Sequence changes in a minibinder against an Imm8 family immunity protein

The target was an Imm8 family immunity protein, or possibly one domain of it, from an unclassified Paenibacillus. The site spanned several strands and their neighbouring loops and helices, mixing aromatic, small polar and acidic side chains.

Target sequence: MENVMIHPILKEAHFHEIPEGKKDFCTSVVLDVGVKQKSGSDQFYATVATANGLKEFFVGEAAIAIRGLLLVDSFDITLIKHEIQNILDRCSKTTWEETAISINRFFPWEFDEMKWK

Starting binder, 72 residues: SKEEYRKAREEFEKEALKKFKEILKKNKGNDKELKKKMKEFMQYVVKEAQKNGLTSITKHLLIIFVKEYKKQ

A model of the two together, with the target as the first chain:
């Protein structure tokens, strides 16, 4: 009973733009993640890109660091959502806060820097 | 509260995008100056997000800014 795990579920993925007909892309995706059979979600941030699409992020930098990057061959929403869920499946903890902290290692959590008063 | 934090984030995003679009409008037709102003503004947004505890949205915003620039 005390060992009930929180299983995070991707409830919705909000793509900033759908790259219709484009082979190369880089887009921001807002992830609504919550618990199965419970209402509500927290937001997490992903970047989904092809290698060539990601080049748009280099503005003369020798290197950049990106957390939340999902590097793909092509734009396939079903595959993208599937791979995101695979990552979430590895983040289960016994509380939502600890689960969200675990997810934050992969996808920045909206509340990561919120001060609790 | 979580609601107050989300509201502050949304206001930050809205204001940042508004200012970025103003930069695009003011520098239309001068791509060299526009690129300089964009880079300076993007650095400013990163710094302000850090000051306000909103770093989780930084890459999200920068991607949006680049896409707005490319629409021109």
């Amino acid at each position: 009973m005390e060992n009930v795990m929180i299983h995070p579920i991707l409830k919705e993925a909000h793509f900033h733009e759908i790259p219709e007909g484009k082979k190369d892309f880089c887009t921001s995706v807002v992830l609504d993640v919550g618990v199965k059979q419970k209402s509500g979600s927290d937001q997490f941030y992903a970047t989904v890109a092809t290698a060539n699409g990601l080049k748009e992020f280099f503005v003369g930098e020798a290197a950049i660091a990106i957390r939340g990057l999902l590097l793909v061959d092509s734009f396939d929403i079903t595959l993208i959502k599937h791979e995101i869920q695979n990552i979430l499946d590895r983040c289960s903890k016994t509380t939502w806060e600890e689960t969200a902290i675990s997810i934050n290692r992969f996808f920045p959590w909206e509340f990561d820097e919120m001060k609790w008063k | 509260s979580k609601e107050e934090y989300r509201k502050a984030r949304e206001e930050f995003e809205k204001e940042a995008l508004k200012k970025f679009k103003e930069i695009l409008k003011k520098n239309k037709g001068n791509d060299k100056e526009l690129k300089k102003k964009m880079k300076e503004f993007m650095q400013y947004v990163v710094k302000e997000a850090q000051k306000n505890g909103l770093t989780s949205i930084t890459k999200h915003l920068l991607i949006i800014f680049v896409k707005e620039y490319k629409k021109q």

All structures and effects on binding described here came from computational prediction, not laboratory measurement.

The starting binder met the target through its first and third helices. Each candidate was made from the incumbent, the best design up to that point, and compared with it. Changes always refer to the binder.

Candidate 1 carried p.Gly53Lys, and predicted binding was essentially unaffected. This loop glycine had only grazed target Glu113, whereas lysine rested against it. Despite their opposite charges, no salt bridge appeared, and the change was not kept.

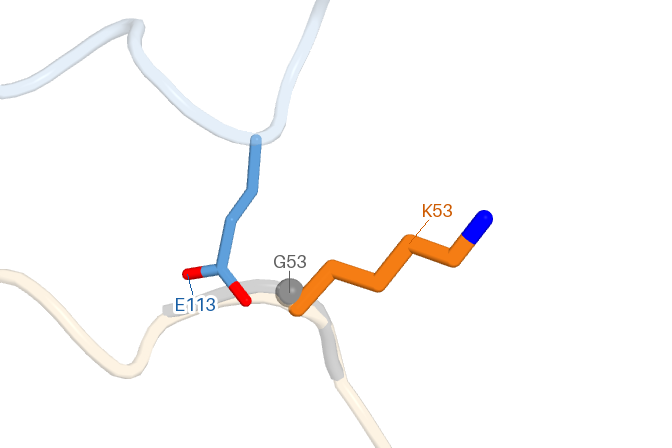
The p.Gly53Lys change beside target Glu113, with the old side chain gray, the new one orange and the target blue. The close-ups each come from a single predicted structure, whose polar contacts are dashed; a bond that most other predictions lack is treated as absent in the text.

Candidate 2 introduced p.Lys2Trp; computed affinity fell below the incumbent's. In helix 1, the lysine had lain against target Phe111, Met114 and Trp116. Tryptophan kept the first two and exchanged target Trp116 for Trp109, while binder Arg6 lost its packing against target Glu110. The bulky ring may have unsettled its neighbours, even on this aromatic surface. Lysine stayed.

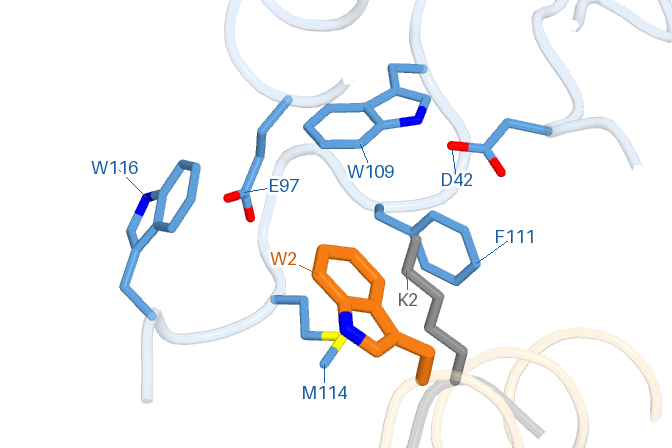
The p.Lys2Trp change with target Trp109, Phe111, Met114 and Trp116.

For candidate 3, p.Ile64Ser, modelled binding was far worse than the incumbent's. The helix 3 isoleucine had leaned on target His16, which serine scarcely reached. A branched hydrocarbon can cover a histidine ring as a short polar group cannot, and losing that cover probably mattered. The change was dropped.

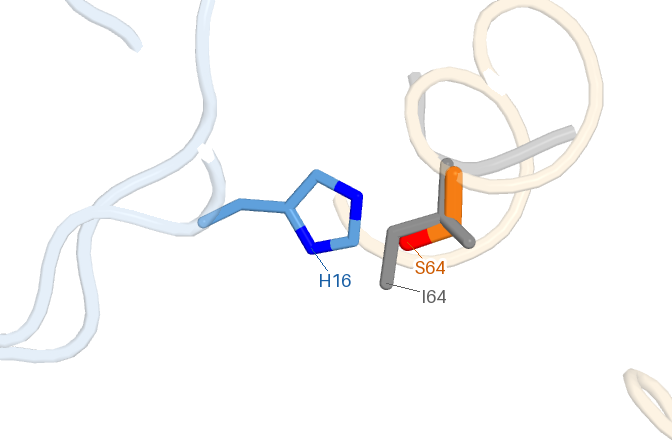
The p.Ile64Ser change next to target His16.

After p.Arg6Tyr, candidate 4 showed a predicted loss of affinity. In helix 1, the arginine had formed a salt bridge with target Glu110 and a hydrogen bond to the backbone of target Ser41. Tyrosine still lay against target Glu110 and Phe111 but made neither polar link. A new hydrogen bond from binder Tyr5 to the target Glu110 backbone apparently did not compensate, and arginine stayed.

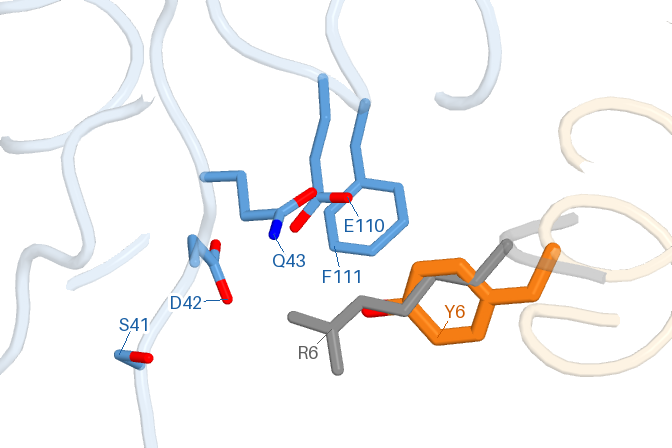
The p.Arg6Tyr change with target Ser41, Glu110 and Phe111.

Candidate 5, containing p.Arg6Met/p.Gly53Lys/p.Ile63Val, was predicted to bind much more loosely. Methionine retained only target Phe111, and lysine again met target Glu113. In helix 3, the shorter valine lost target Cys26 and Thr47. Binder Arg9 also lost its hydrogen bond to target Gln43. Removing the polar links at position 6 plausibly contributed, but the cost could not be divided among the changes. None was kept.

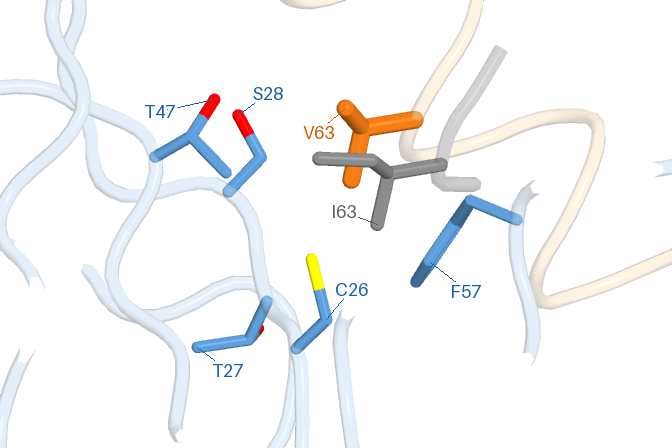
The p.Ile63Val change with target Cys26, Thr27, Ser28, Thr47 and Phe57.

In candidate 6, the computed effect of p.Lys59Ser was improved binding. The helix 3 lysine had merely brushed target Thr47, Ala65 and Ile66, whereas serine hydrogen-bonded to the backbone of target Arg67. A small hydroxyl-bearing side chain probably fitted this loop better than a long charged one. Farther along, binder Tyr69 reached target Val59, and binder Lys70 bonded to the target Glu56 backbone. Binder Val66 met target Phe57 too, though it had done so in every earlier candidate. This design became the incumbent.

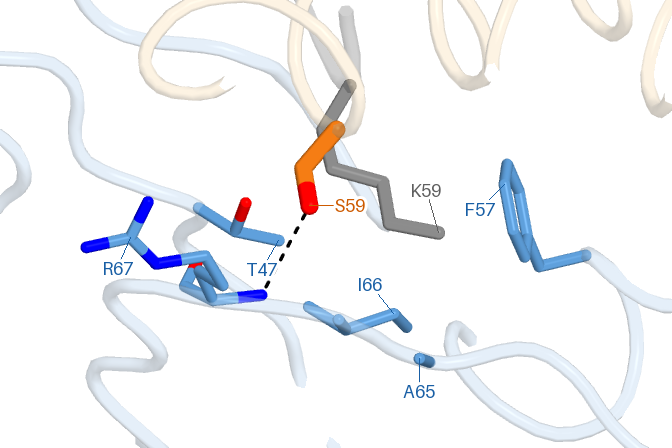
The p.Lys59Ser change with target Thr47, Ala65, Ile66 and Arg67.

With p.Lys2Arg/p.Arg6Leu/p.Lys67Leu in candidate 7, predicted binding suffered. Arginine at position 2 did not retain target Trp116, and leucine at position 6 touched only target Phe111. Leucine at position 67, in helix 3, preserved the lysine's packing but lost its salt bridge to target Glu17 and hydrogen bond to the target Cys26 backbone. Binder Lys71 took over the salt bridge. The lost polar links were a plausible cause, although no change was isolated. The incumbent stood.

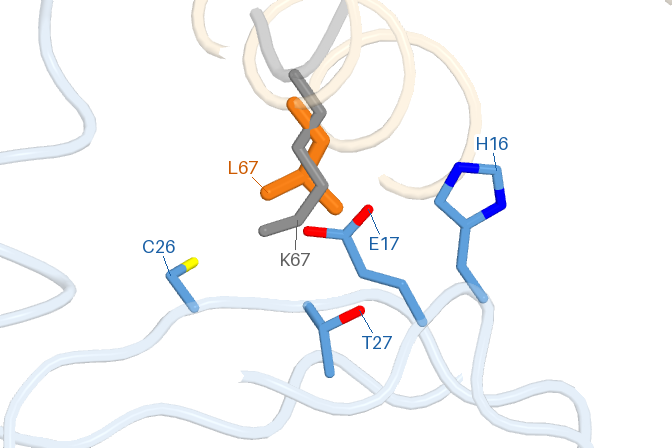
The p.Lys67Leu change with target His16, Glu17, Cys26 and Thr27.

Candidate 8 introduced p.Thr55Met; modelled affinity roughly matched the incumbent's. Near the start of helix 3, methionine gave up threonine's side-chain hydrogen bond to target Glu113, kept the backbone bond and packing there, and added a backbone bond to target Arg67. The exchange may have balanced out, and threonine stayed.

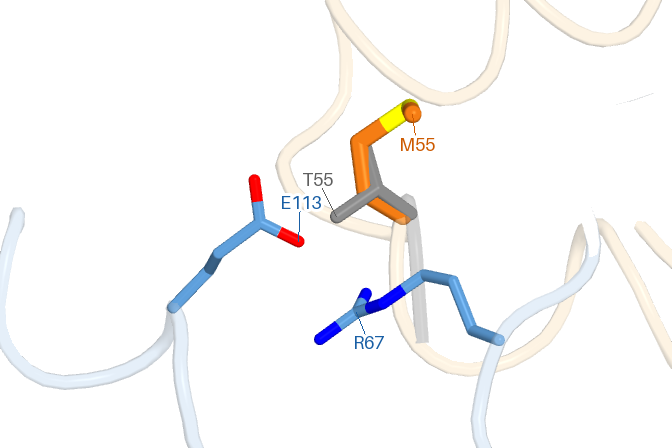
The p.Thr55Met change with target Arg67 and Glu113.

For candidate 9, p.Ile63Val alone, predicted binding was on par with the incumbent's. Valine lost target Thr47 but still sat against target Cys26, Thr27, Ser28 and Phe57. The patch seemed to accept either branched hydrocarbon, suggesting that valine alone did not explain candidate 5, although that design lacked binder Ser59. Isoleucine was retained.

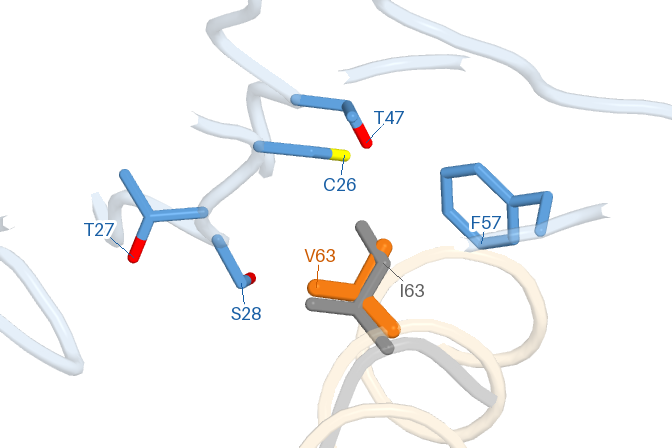
The p.Ile63Val change among target Cys26, Thr27, Ser28, Thr47 and Phe57.

After p.Val66Met, candidate 10 showed about the same computed affinity as the incumbent. Either hydrophobic side chain reached from helix 3 to target Phe57. The longer methionine found no new partner, and binder Tyr69 lost contact with target Val59. The incumbent was unchanged.

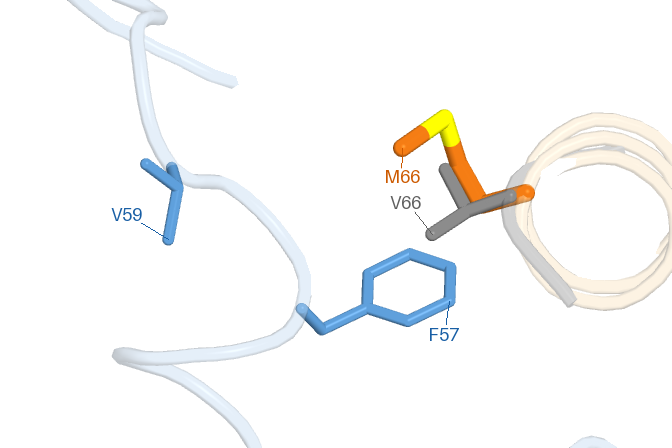
The p.Val66Met change with target Phe57 and Val59.

Candidate 11, containing p.Leu54Val, was predicted to bind about as tightly as the incumbent. At the start of helix 3, the backbone hydrogen bond to target Glu113 disappeared. Binder Lys2 also lost target Trp116, binder Arg6 its bond to target Ser41, and binder Lys67 its packing against target His16. These contacts therefore looked dispensable here, but the change offered no advantage and was set aside.

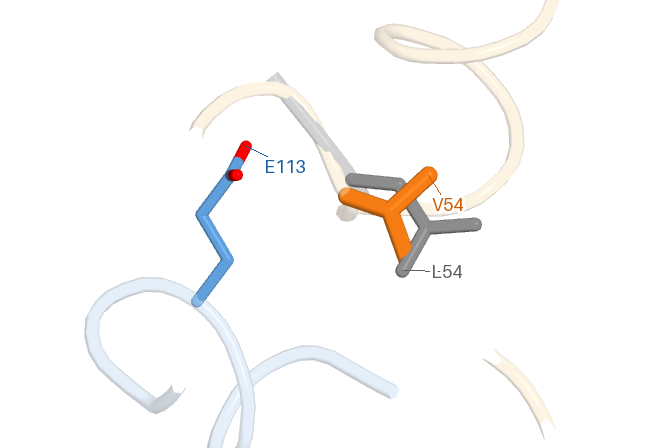
The p.Leu54Val change beside target Glu113.

In candidate 12, the modelled effect of p.Arg9Lys/p.Val66Met/p.Lys67Ser was stronger binding. In helix 1, lysine preserved arginine's hydrogen bonds to target Gln43 and Tyr45 and its salt bridge to target Glu110. Methionine took valine's place against target Phe57. Serine replaced the old lysine's wider contacts, including its salt bridge, with a hydrogen bond to target Glu17, and binder Ser59 settled against target Ile66. The contacts did not clearly explain the gain. Since methionine alone had been neutral, the other changes or the combination probably mattered. All three entered the new incumbent.

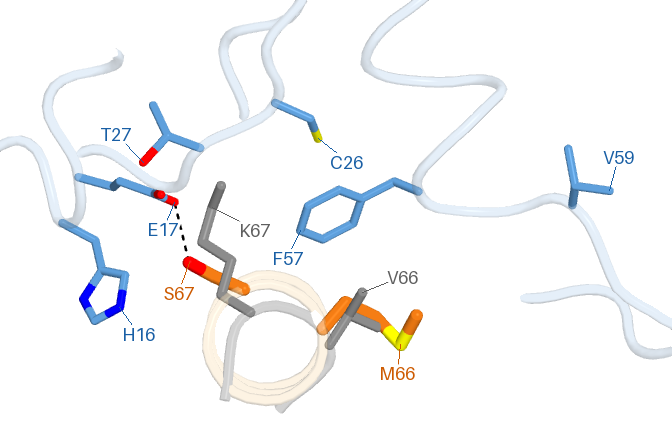
The p.Val66Met/p.Lys67Ser changes with target His16, Glu17, Phe57 and Val59.

With p.Ser56Ala in candidate 13, predicted binding was largely unaffected. In the incumbent, this helix 3 serine only skimmed target Tyr45 and the stretch around target Pro108. Alanine nestled against that proline, and the hydroxyl seemed unnecessary. The change was not carried forward.

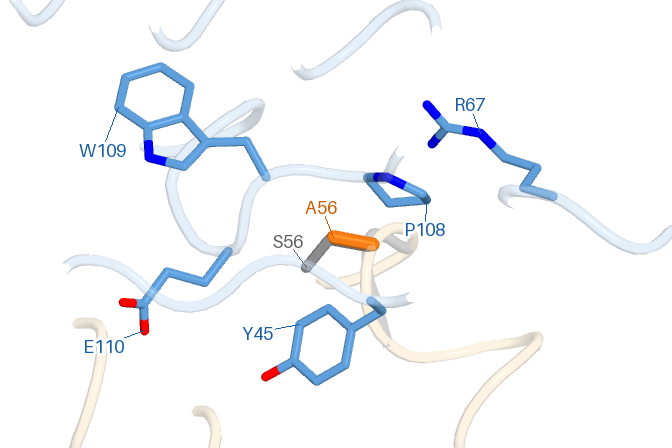
The p.Ser56Ala change with target Tyr45, Pro108, Trp109 and Glu110.

Candidate 14 introduced p.Arg6Ile; computed affinity decreased. Isoleucine kept contact with target Phe111 but lost the links to target Ser41 and Glu110, so packing again seemed insufficient. Because candidate 11 had shed the hydrogen bond without evident cost, the salt bridge looked the more important loss. Arginine stayed.

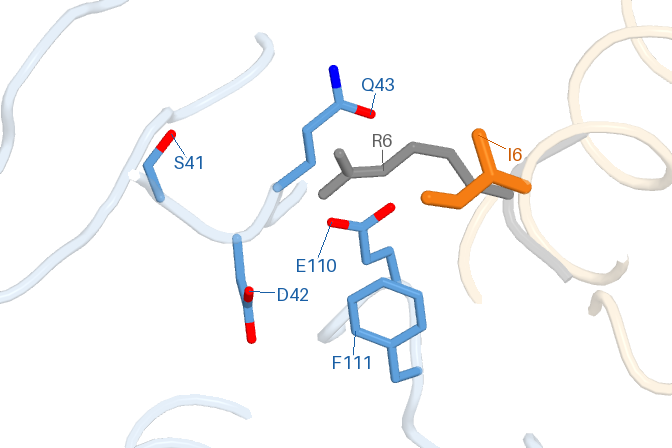
The p.Arg6Ile change with target Ser41, Glu110 and Phe111.

For candidate 15, p.Met38Arg, predicted binding was better than the incumbent's. The methionine, in helix 2, had made no lasting contact with the target. Arginine formed a salt bridge with Glu61 in a target loop, its length and positive charge probably supplying a new anchor. Binder Lys71 also paired with target Glu17, although that pairing had brought no clear gain in candidate 13. This design became the incumbent.

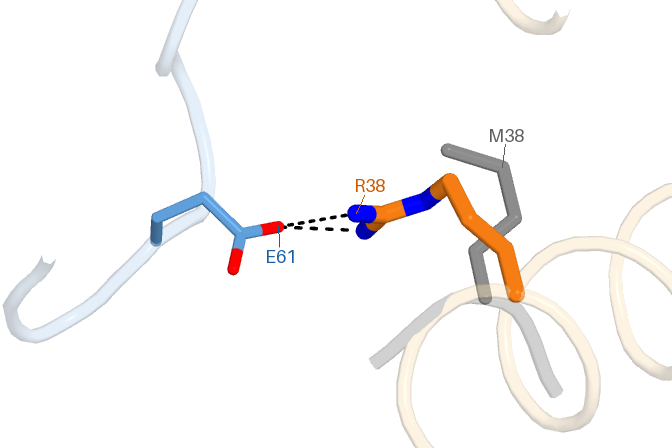
The p.Met38Arg change beside target Glu61.

After p.Glu13Asp/p.Leu62Val/p.Val66Met's replacement, the helix 3 contacts were examined in candidate 16, whose changes from the incumbent were p.Glu13Asp/p.Leu62Val/p.Met66Asn; it showed a large loss of modelled affinity. In helix 1, aspartate lost a faint contact with target Tyr45. Valine met target Phe57, where leucine had only grazed target Ile64. Asparagine stayed against target Phe57 but lost Phe58, as did binder Ile63. A polar amide probably suited this aromatic patch poorly, though the other changes could have contributed. None was kept.

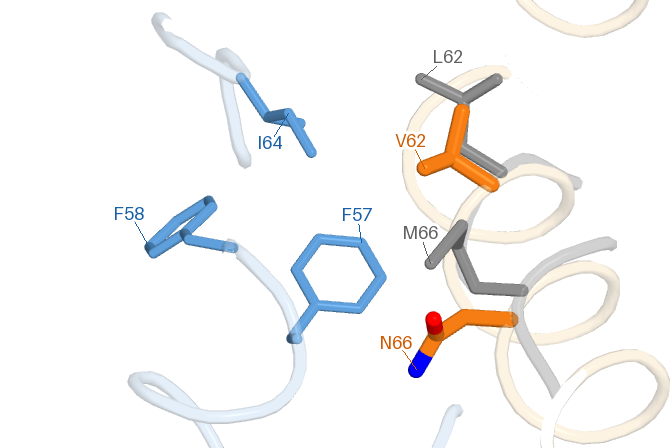
The p.Leu62Val/p.Met66Asn changes with target Phe57, Phe58 and Ile64.

Candidate 17, containing p.Arg6Tyr/p.Gly53Leu/p.His60Ile, was predicted to bind far more loosely. Tyrosine lost arginine's polar links and hardly reached target Glu110, while leucine lay against target Glu113. In helix 3, isoleucine contacted target Ser28 and Tyr45 but could not reproduce histidine's hydrogen bond to that serine. Tyrosine had already been unfavorable alone, and the missing histidine bond may have added to the cost. The incumbent stood.

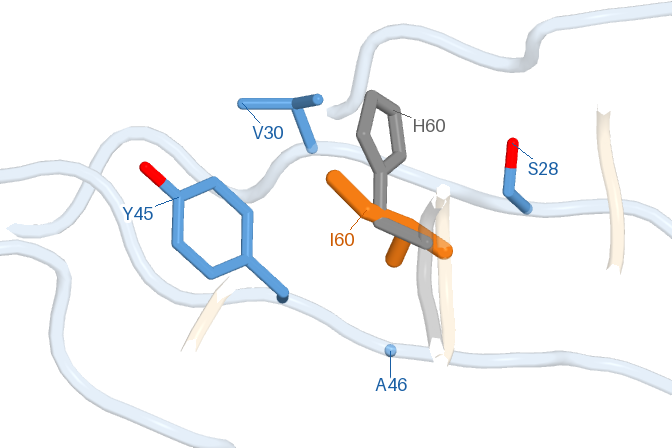
The p.His60Ile change with target Ser28, Val30, Tyr45 and Ala46.

The best design overall was candidate 15, carrying p.Arg9Lys/p.Met38Arg/p.Lys59Ser/p.Val66Met/p.Lys67Ser. Its predicted binding was far better than the starting binder's, and its interface was modelled with confidence.

Final sequence: SKEEYRKAKEEFEKEALKKFKEILKKNKGNDKELKKKRKEFMQYVVKEAQKNGLTSITSHLLIIFMSEYKKQ

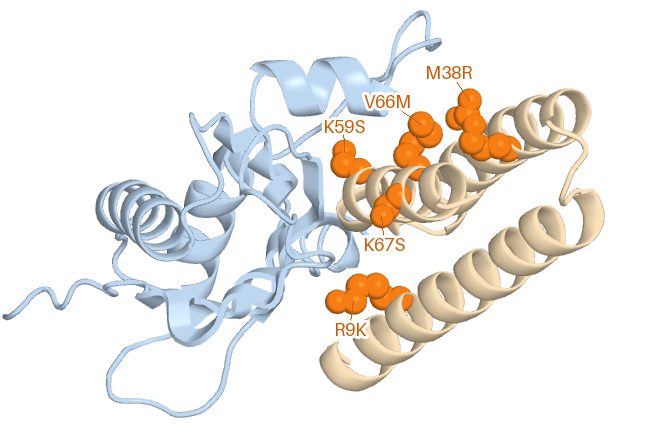
The final complex, with the target pale blue, the binder pale orange and side chains that differ from the start as orange spheres.

The predictions favored positive side chains facing the target's acidic loops: arginine at binder position 6 and lysine or arginine at 9 for target Glu110, and arginine at 38 for target Glu61. Binder Lys2 and Tyr5 covered target Phe111 and Met114, while positions 53 to 56, near target Glu113, tolerated the single changes tried.

Along helix 3, they favored a small hydrogen-bonding serine at 59 for the target Arg67 backbone, isoleucine at 64 against target His16, and hydrophobic residues at 63 and 66 around target Phe57 and Phe58. Histidine at 60 for target Ser28 and serine at 67 for target Glu17 had support only from combined changes. The predictions argued against uncharged replacements at 6, tryptophan at 2, a small polar residue at 64 and, less certainly, a polar amide at 66.